Client: We have two chains to work with. The target is the Immunity protein 63 domain-containing protein from Acinetobacter, possibly one domain of it.
Target sequence: MANSLELESLVNKLISTYLLKGIQPDDLATALFEEEYEEFIITKNRTTDVLVVKLSFFEINDEDISTLHKFRYTYEMSTKTLIKIEQSIGAGKFKIQWDRSIVIQELMSSIGNLISPEDFKKMYLDNLPKDVSSKLYLVA
The binder is a nanobody.
Starting binder sequence: QVQLQESGGGLVQPGGSLRLSCAASGTDFVIYGMGWYRQAPGKERELVASITGLGDTDYAESVEGRFTISRDNVKNTLYLQMNSLKPEDTAMYYCRDMVLRSWGQGTQVTVSS

Modelled complex:
């Protein structure tokens, strides 16, 4: 019973992660009039099928010091799908805030601890969207 | 857009504990980083704890070891477990979505003997 509920929770989260597009560039741009962005840049690379949104803004920390925050949103253009979000604070290097592949890999690992690949296919793959089902082959 | 609703505040004696909750709706909670901020009277809001979409946490020095941030991605809920509370922790506590930069309405924490 408890393992069954945990497994279902993980599978639902996996499905959600595959299906969510994430915040879109036009939604970020709408905030331009409501937020004081210092910089907002969109770069496309059609060869790699990648679109990157870079934006920055100042935020005051707990010492009343203004610090520049930079965000980098990476998309797969053909699917309009958010792939990762990165953030830099001040002079710091960019760190990953969220990465779709990392989340999927961690979810698949957790699912694999609870159910064999064969049983997972029997119980869940016929009930998953086809694009999700095909990608599960690649990690198993 | 995102709507954030904090709860779990209250009056507690020094050394006590509270657990704050933040219910998030209208957002892809699993994608975005979240944070807890607090504001004491006459002071600016300050970041207390943050958690990335990957689950990495960070804490202000004044609360490290006493506060724990966590998230439940199924329930779309952010938590702040506050132990060993001090009068200096008295403040209005807010949760925030770091991507959308939205604020909740806040929940009051008062630590007084």
């Amino acid at each position: 019973m408890a393992n069954s509920l945990e497994l279902e929770s993980l599978v639902n989260k996996l499905i959600s992660t595959y299906l969510l597009k994430g915040i879109q560039p036009d939604d970020l741009a709408t905030a331009l009039f409501e937020e004081e962005y210092e910089e907002f840049i969109i770069t496309k690379n059609r060869t790699t099928d990648v679109l990157v949104v870079k934006l920055s803004f100042f935020e005051i920390n707990d010492e009343d010091i203004s610090t520049l925050h930079k965000f980098r949103y990476t998309y797969e253009m053909s699917t309009k799908t958010l792939i990762k979000i990165e953030q830099s604070i001040g002079a710091g290097k960019f760190k990953i805030q969220w990465d779709r592949s990392i989340v999927i890999q961690e979810l698949m690992s957790s699912i694999g601890n609870l159910i064999s690949p064969e049983d997972f296919k029997k119980m869940y793959l016929d009930n998953l969207p086809k694009d999700v089902s095909s990608k599960l082959y690649l990690v198993a | 857009q995102v709507q954030l609703q904090e709860s779990g505040g209250g009056l507690v004696q020094p050394g006590g504990s509270l657990r704050l909750s933040c219910a998030a709706s209208g957002t892809d909670f699993v994608i975005y980083g979240m944070g807890w901020y607090r504001q004491a009277p006459g002071k600016e809001r300050e970041l207390v704890a943050s958690i990335t979409g990957l689950g990495d946490t960070d804490y202000a020095e004044s609360v490290e070891g006493r506060f724990t941030i966590s998230r439940d991605n199924v329930k779309n809920t952010l938590y702040l477990q506050m132990n060993s509370l001090k009068p200096e922790d008295t403040a209005m506590y807010y949760c925030r979505d770091m991507v959308l930069r939205s604020w909740g309405q806040g929940t009051q924490v008062t630590v007084s003997s």
What does the site look like?

Consultant: Numbering runs sequentially along each chain shown, so these are not standard antibody numbers. In the starting model, three binder loops cover a mostly greasy target surface with acidic residues at one edge. In the first loop, Ile31 packs against target Leu20 and Trp98, while Tyr32 packs on target Ile23 and Ile85 and its side chain hydrogen-bonds to the backbone of Ile23. In the second, Thr52 and Gly53 meet target Gln97, and Leu54 packs among target Ile96, Trp98 and Ile102. In the third, Val99 and Leu100 reach target Ile23, with Val99 also on Tyr73, while Arg96 and Arg101 pair with target Glu59 and Glu35. Structures and outcomes alike are computed, and no experiment has tested them.

Client: The starting design is the reference, then. The first round is Arg101Tyr. What is at stake?

Consultant: Arg101 forms a salt bridge with target Glu35 and packs on Glu35 and Phe57. The replacement comes out behind in the prediction, so arginine stays. The model does not settle on a reliable position for the tyrosine, so its contacts can't be read. A likely reason is charge: tyrosine is neutral and cannot replace a salt bridge to an acidic residue.

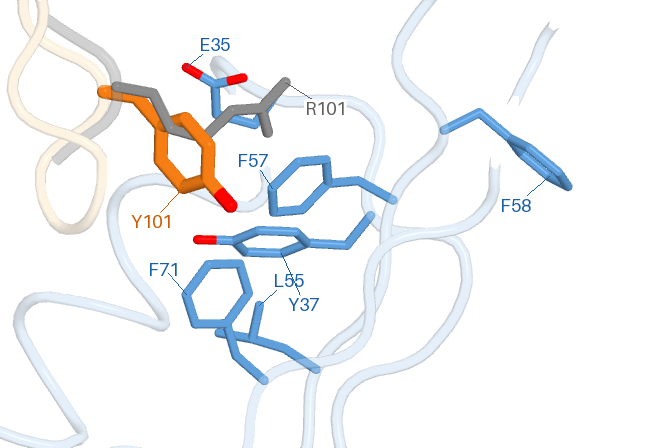
Close-up of Arg101Tyr laid onto the earlier design's pose, with the old side chain gray, the new one orange and target residues Glu35, Tyr37, Leu55, Phe57, Phe58 and Phe71 blue. Dashes in these pictures mark polar contacts in a single prediction; the text goes by what most predictions agree on, which may be fewer bonds.

Client: Next is Thr52His, in the second loop. What does the threonine do?

Consultant: It packs on target Gln97. With histidine there, the prediction is level with the reference, and the replacement is not carried forward. His52 still packs on Gln97, which may be why so little changes. Elsewhere the contacts shift: Tyr32 gains target Leu82 and Trp98, while Ile31 loses Leu20 and Trp98.

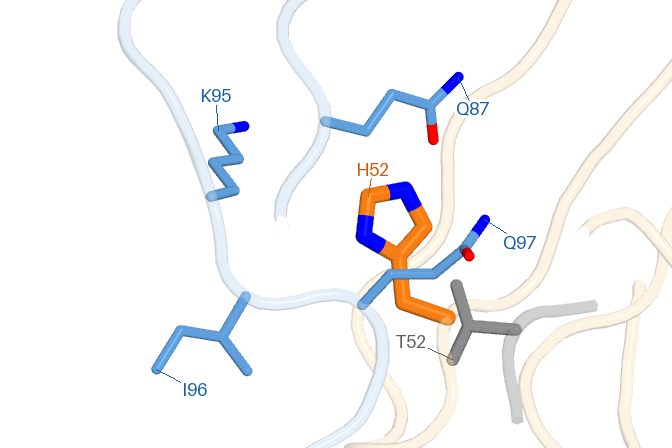
Close-up of Thr52His with target residues Gln87, Lys95, Ile96 and Gln97.

Client: Back to position 101, this time with Arg101Trp. The arginine still has its salt bridge to target Glu35 and its packing on Phe57?

Consultant: Yes, the reference is unchanged. Tryptophan comes out behind it in the prediction, and arginine is kept. Again the new side chain has no dependable placement. The loss fits the same inference as before: a large aromatic group can offer packing, but not the positive charge that suits Glu35.

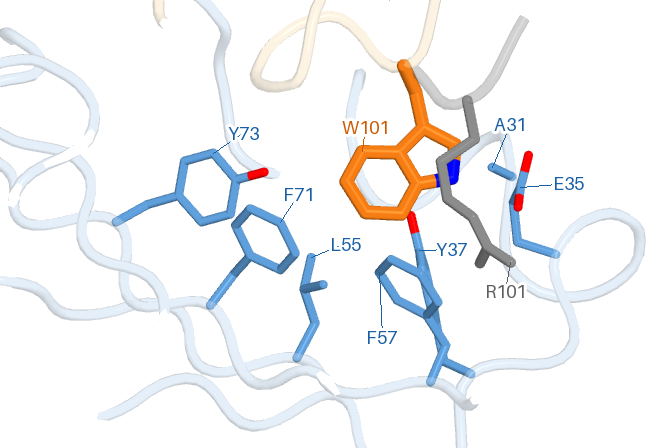
Close-up of Arg101Trp with target residues Ala31, Glu35, Tyr37, Leu55, Phe57, Phe71 and Tyr73.

Client: Now Tyr32Trp, one aromatic for another in the first loop.

Consultant: Tyr32 packs on target Ile23 and Ile85, and its side chain hydrogen-bonds to the backbone of Ile23. In the prediction the tryptophan version falls behind, so tyrosine remains. The model gives no trustworthy position for Trp32. Size is a plausible cause, since tryptophan is bulkier and may not fit where tyrosine does.

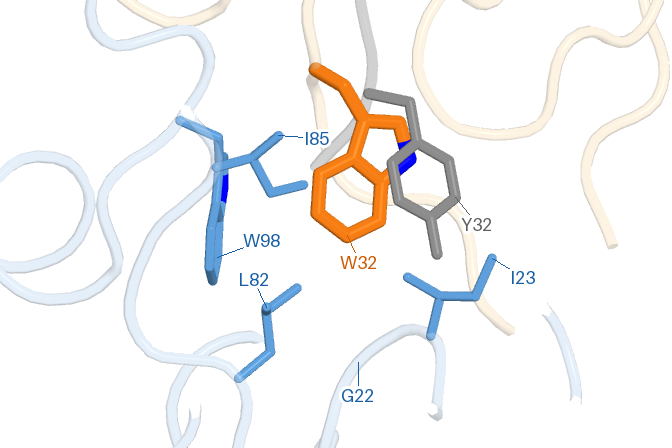
Close-up of Tyr32Trp with target residues Gly22, Ile23, Leu82, Ile85 and Trp98.

Client: Then Val99Gln, which puts a polar side chain where valine packs on target Ile23 and Tyr73. How does that fare?

Consultant: It comes out ahead in the prediction and becomes the new reference. Gln99 hydrogen-bonds to target Tyr73 and packs on Phe71, Tyr73 and Ile85. Tyr32 also picks up Gly22, Leu82 and Trp98, while Ile31 loses its packing on Leu20 and Trp98. The likely gain is that glutamine can both pack and hydrogen-bond beside a tyrosine, whereas valine's side chain can only pack.

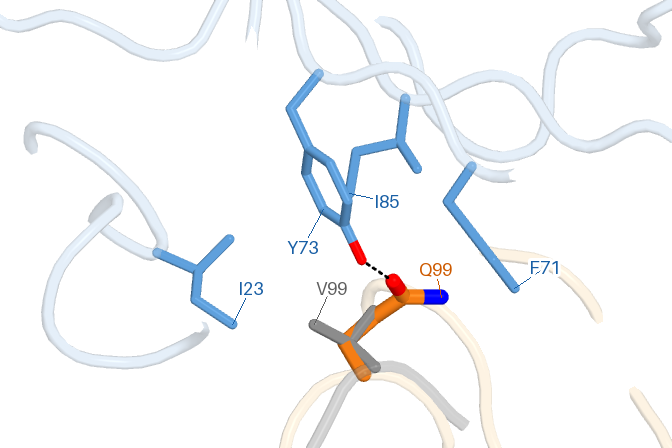
Close-up of Val99Gln with target residues Ile23, Phe71, Tyr73 and Ile85.

Client: With Gln99 in place, the next replacement is Ile31Val. What is Ile31 doing now?

Consultant: Very little: it only grazes target Trp98. Valine nevertheless comes out behind in the prediction, and isoleucine stays. Val31 actually packs on Trp98, so the contacts don't explain the loss.

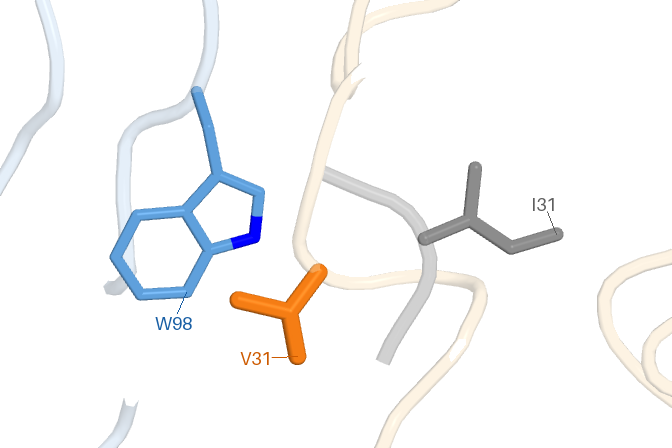
Close-up of Ile31Val with target residue Trp98.

Client: Gln99Gly is next. It removes the side chain that packs on target Phe71, Tyr73 and Ile85 and hydrogen-bonds to Tyr73.

Consultant: This one drops far behind in the prediction, so Gln99 is retained. The model is unsure how residue 99 sits, and no contacts can be assigned to it. The simplest inference is that glycine has no side chain with which to fill the space or make the hydrogen bond.

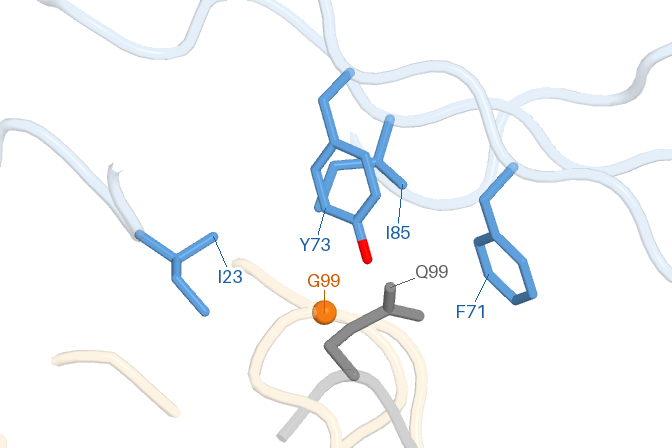
Close-up of Gln99Gly with target residues Ile23, Phe71, Tyr73 and Ile85.

Client: What about Arg101Met? Methionine is long and flexible too, but uncharged.

Consultant: In the present reference, Arg101 has salt bridges to both target Glu35 and Glu59, besides packing on Glu35 and Phe57. Methionine comes out far behind in the prediction, and arginine is kept. Met101 is not placed with confidence. Because methionine keeps length but not charge, the result points to the charge as what matters beside these two glutamates, though that remains an inference.

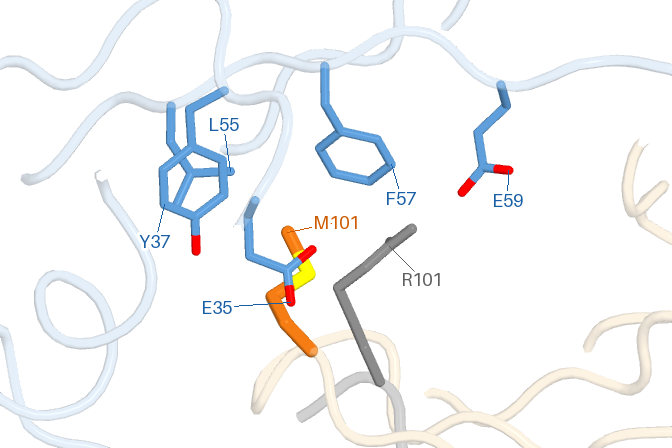
Close-up of Arg101Met with target residues Glu35, Tyr37, Leu55, Phe57 and Glu59.

Client: Leu54Phe moves us to the tip of the second loop. What does the leucine hold?

Consultant: Leu54 packs on target Ile96, Gln97, Trp98 and Ile102, and its backbone pairs with that of Gln97. Phenylalanine comes out behind in the prediction, so leucine stays. Phe54 reaches more of the target, adding Asp99 and Val103, but the backbone pairing with Gln97 is gone. The bulkier ring may disturb the loop's fit, at a cost the extra packing doesn't repay.

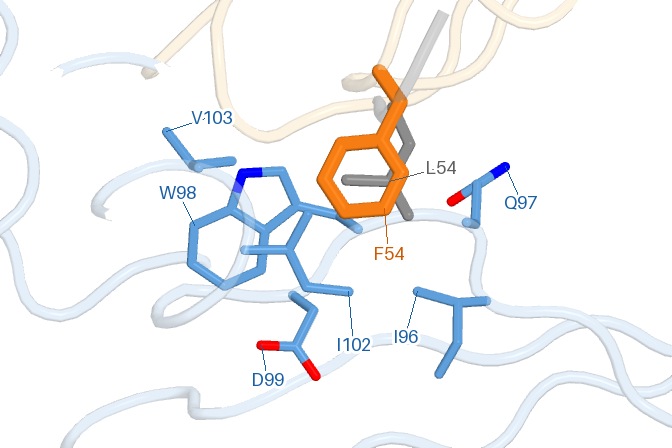
Close-up of Leu54Phe with target residues Ile96, Gln97, Trp98, Asp99, Ile102 and Val103.

Client: And Leu54Thr, smaller and more polar, against that same set of leucine contacts?

Consultant: It too ranks behind the reference in the prediction, and Leu54 remains. Thr54 keeps the backbone pairing with target Gln97, and its side chain gains a hydrogen bond to the backbone of Ile96, but it packs only on Ile102. The probable cost is greasy contact, which a short, polar side chain supplies poorly.

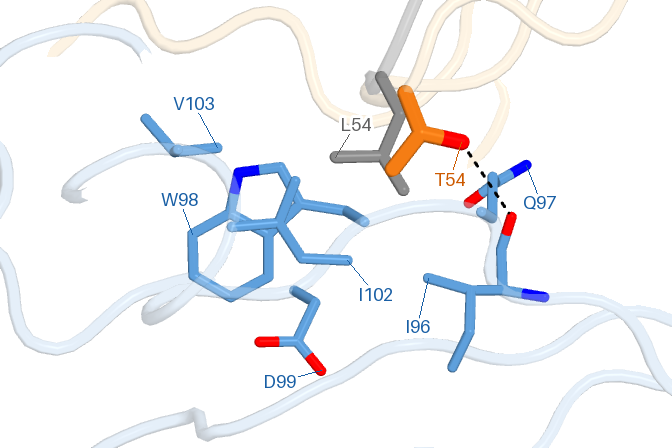
Close-up of Leu54Thr with target residues Ile96, Gln97, Trp98, Asp99, Ile102 and Val103.

Client: Position 99 again, with Gln99Ala. The glutamine still packs on target Phe71, Tyr73 and Ile85 and hydrogen-bonds to Tyr73?

Consultant: It does. Alanine lands far behind in the prediction, leaving the reference unchanged. Ala99 packs only on target Ile23. New contacts appear elsewhere, including a backbone hydrogen bond from the binder's Ser62 to target Asp62, but they don't rescue the design. Alanine is probably too short, and it lacks the polar group needed to engage Tyr73.

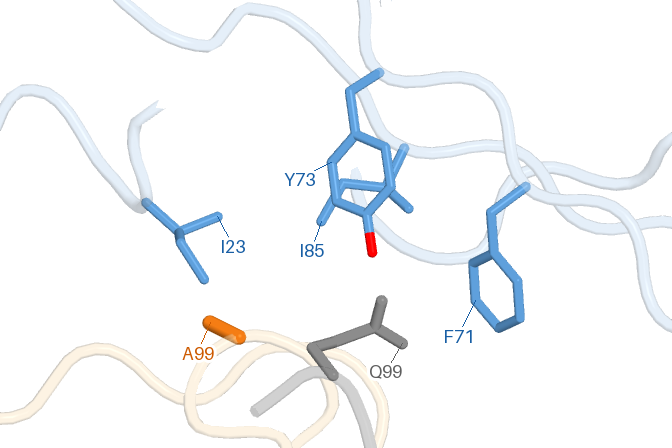
Close-up of Gln99Ala with target residues Ile23, Phe71, Tyr73 and Ile85.

Client: Its neighbour is next: Leu100Phe. Leucine there packs on target Ile23.

Consultant: Phenylalanine comes out behind in the prediction, and Leu100 is kept. Phe100 still packs on Ile23, so the direct contact survives. The surroundings change: Tyr32 loses target Gly22, Leu82 and Trp98, while Ile31 gains Leu20 and Trp98. Perhaps the larger ring pushes the neighbouring loop out of its preferred arrangement.

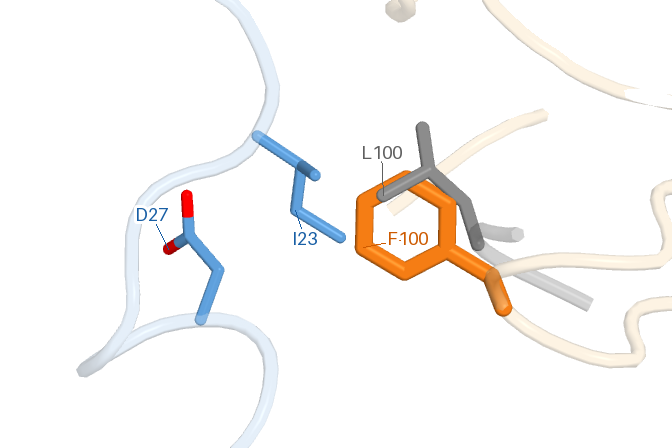
Close-up of Leu100Phe with target residues Ile23 and Asp27.

Client: Leu54Tyr now, an aromatic with a hydroxyl in place of the leucine that packs on target Ile96, Gln97, Trp98 and Ile102.

Consultant: The prediction puts it behind, so leucine holds its place. Tyr54 packs on Ile96, Gln97 and Ile102 but loses Trp98 and the backbone pairing with Gln97. As with phenylalanine, the likely problem is bulk.

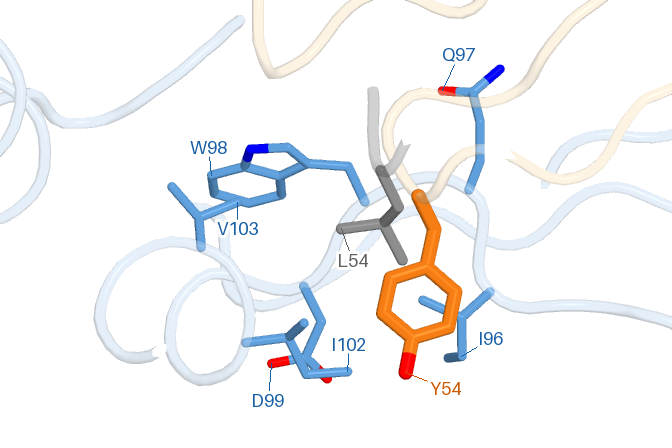
Close-up of Leu54Tyr with target residues Ile96, Gln97, Trp98, Asp99, Ile102 and Val103.

Client: One more at that position: Leu54Asn, polar and not far from leucine in size.

Consultant: It falls far behind in the prediction, and Leu54 stays. The model offers no reliable position for Asn54. Polarity is the likely fault, since an amide is a poor match for the greasy surface that leucine covers.

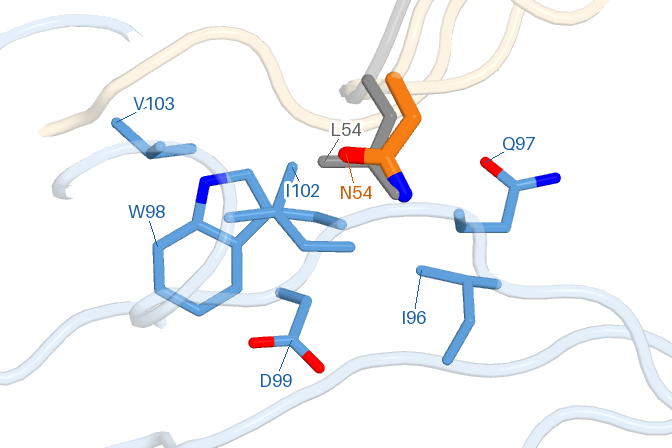
Close-up of Leu54Asn with target residues Ile96, Gln97, Trp98, Asp99, Ile102 and Val103.

Client: Now Tyr32Thr. Tyr32 has many contacts in this reference, doesn't it?

Consultant: It packs on target Gly22, Ile23, Leu82, Ile85 and Trp98, and its side chain hydrogen-bonds to the backbone of Ile23. Even so, threonine comes out ahead in the prediction and becomes the new reference. Thr32 hardly meets Ile23, while Ile31 regains Trp98 and Gln99 adds Ile23. The contact changes alone don't account for the gain. A smaller side chain may relieve crowding, which would also fit the loss with tryptophan.

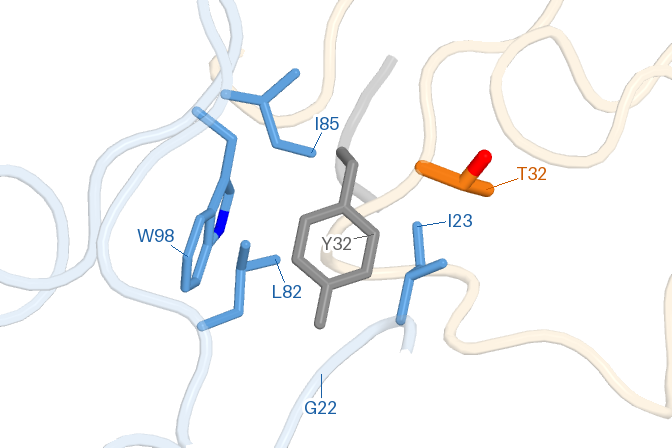
Close-up of Tyr32Thr with target residues Gly22, Ile23, Leu82, Ile85 and Trp98.

Client: Ile31Val returns, now beside Thr32, with Ile31 packing on target Trp98. Does the new neighbour matter?

Consultant: It seems to. This time valine comes out ahead in the prediction and is carried forward. Val31 packs on target Leu20, Ile23 and Trp98. The same replacement lost beside Tyr32, so its value depends on context; perhaps the smaller Thr32 leaves valine room to settle.

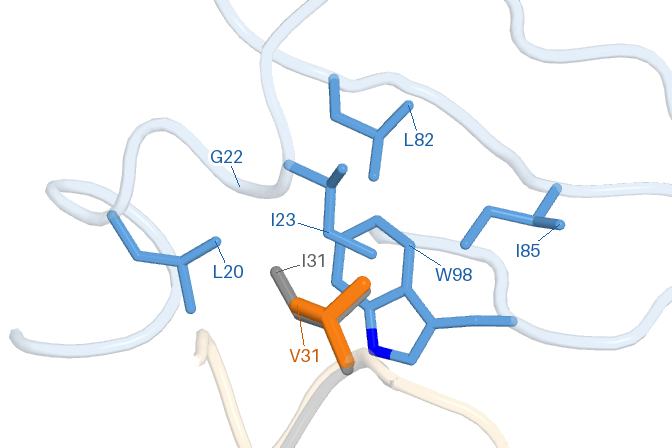
Close-up of Ile31Val with target residues Leu20, Gly22, Ile23, Leu82, Ile85 and Trp98.

Client: Which design is best overall, and how does it compare with the start?

Consultant: The best is this last reference, carrying Val99Gln, Tyr32Thr and Ile31Val. It comes out far ahead of the start in the prediction.
Final binder sequence: QVQLQESGGGLVQPGGSLRLSCAASGTDFVVTGMGWYRQAPGKERELVASITGLGDTDYAESVEGRFTISRDNVKNTLYLQMNSLKPEDTAMYYCRDMQLRSWGQGTQVTVSS

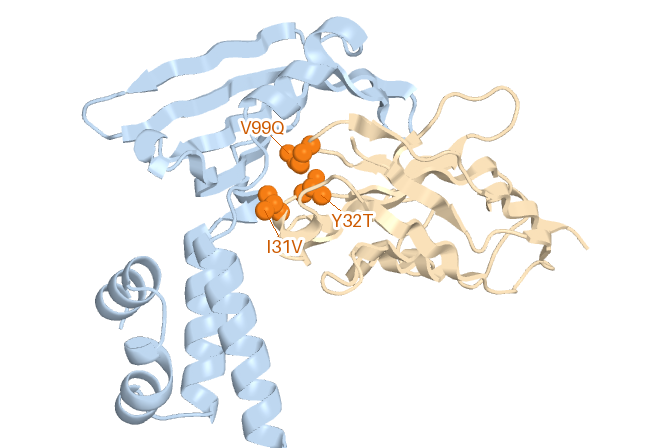
The whole final complex, with the target pale blue, the binder pale orange and the side chains that differ from the start shown as orange spheres.

Client: What, then, does this target want from a binder?

Consultant: The predictions favor a positive charge at binder position 101, facing target Glu35 and Glu59; tyrosine, tryptophan and methionine all lose there. Arg96 also pairs with Glu59, though no replacement tests it. Position 54 favors leucine, a mid-sized greasy side chain against target Trp98 and Ile102. Avoid bulky aromatics there, and polar threonine or asparagine.

Position 99 favors glutamine, long enough to pack near target Phe71 and Ile85 and polar enough to bond with Tyr73. Valine is weaker in the prediction, and glycine and alanine are much worse. At position 100, leucine is favored over phenylalanine, the only alternative tried.

In the first loop, small threonine at 32 is favored over tyrosine, and tryptophan is best avoided. Valine at 31 is favored only once Thr32 is present, so these neighbours should be judged together. Position 52 tolerates histidine in the starting design, with no predicted benefit. Finally, the binder's Glu46 sits near target Asp62, a like-charge pairing that remains untested. More contacts don't guarantee a better prediction: Phe54 gains some and loses, while Thr32 gives many up and wins.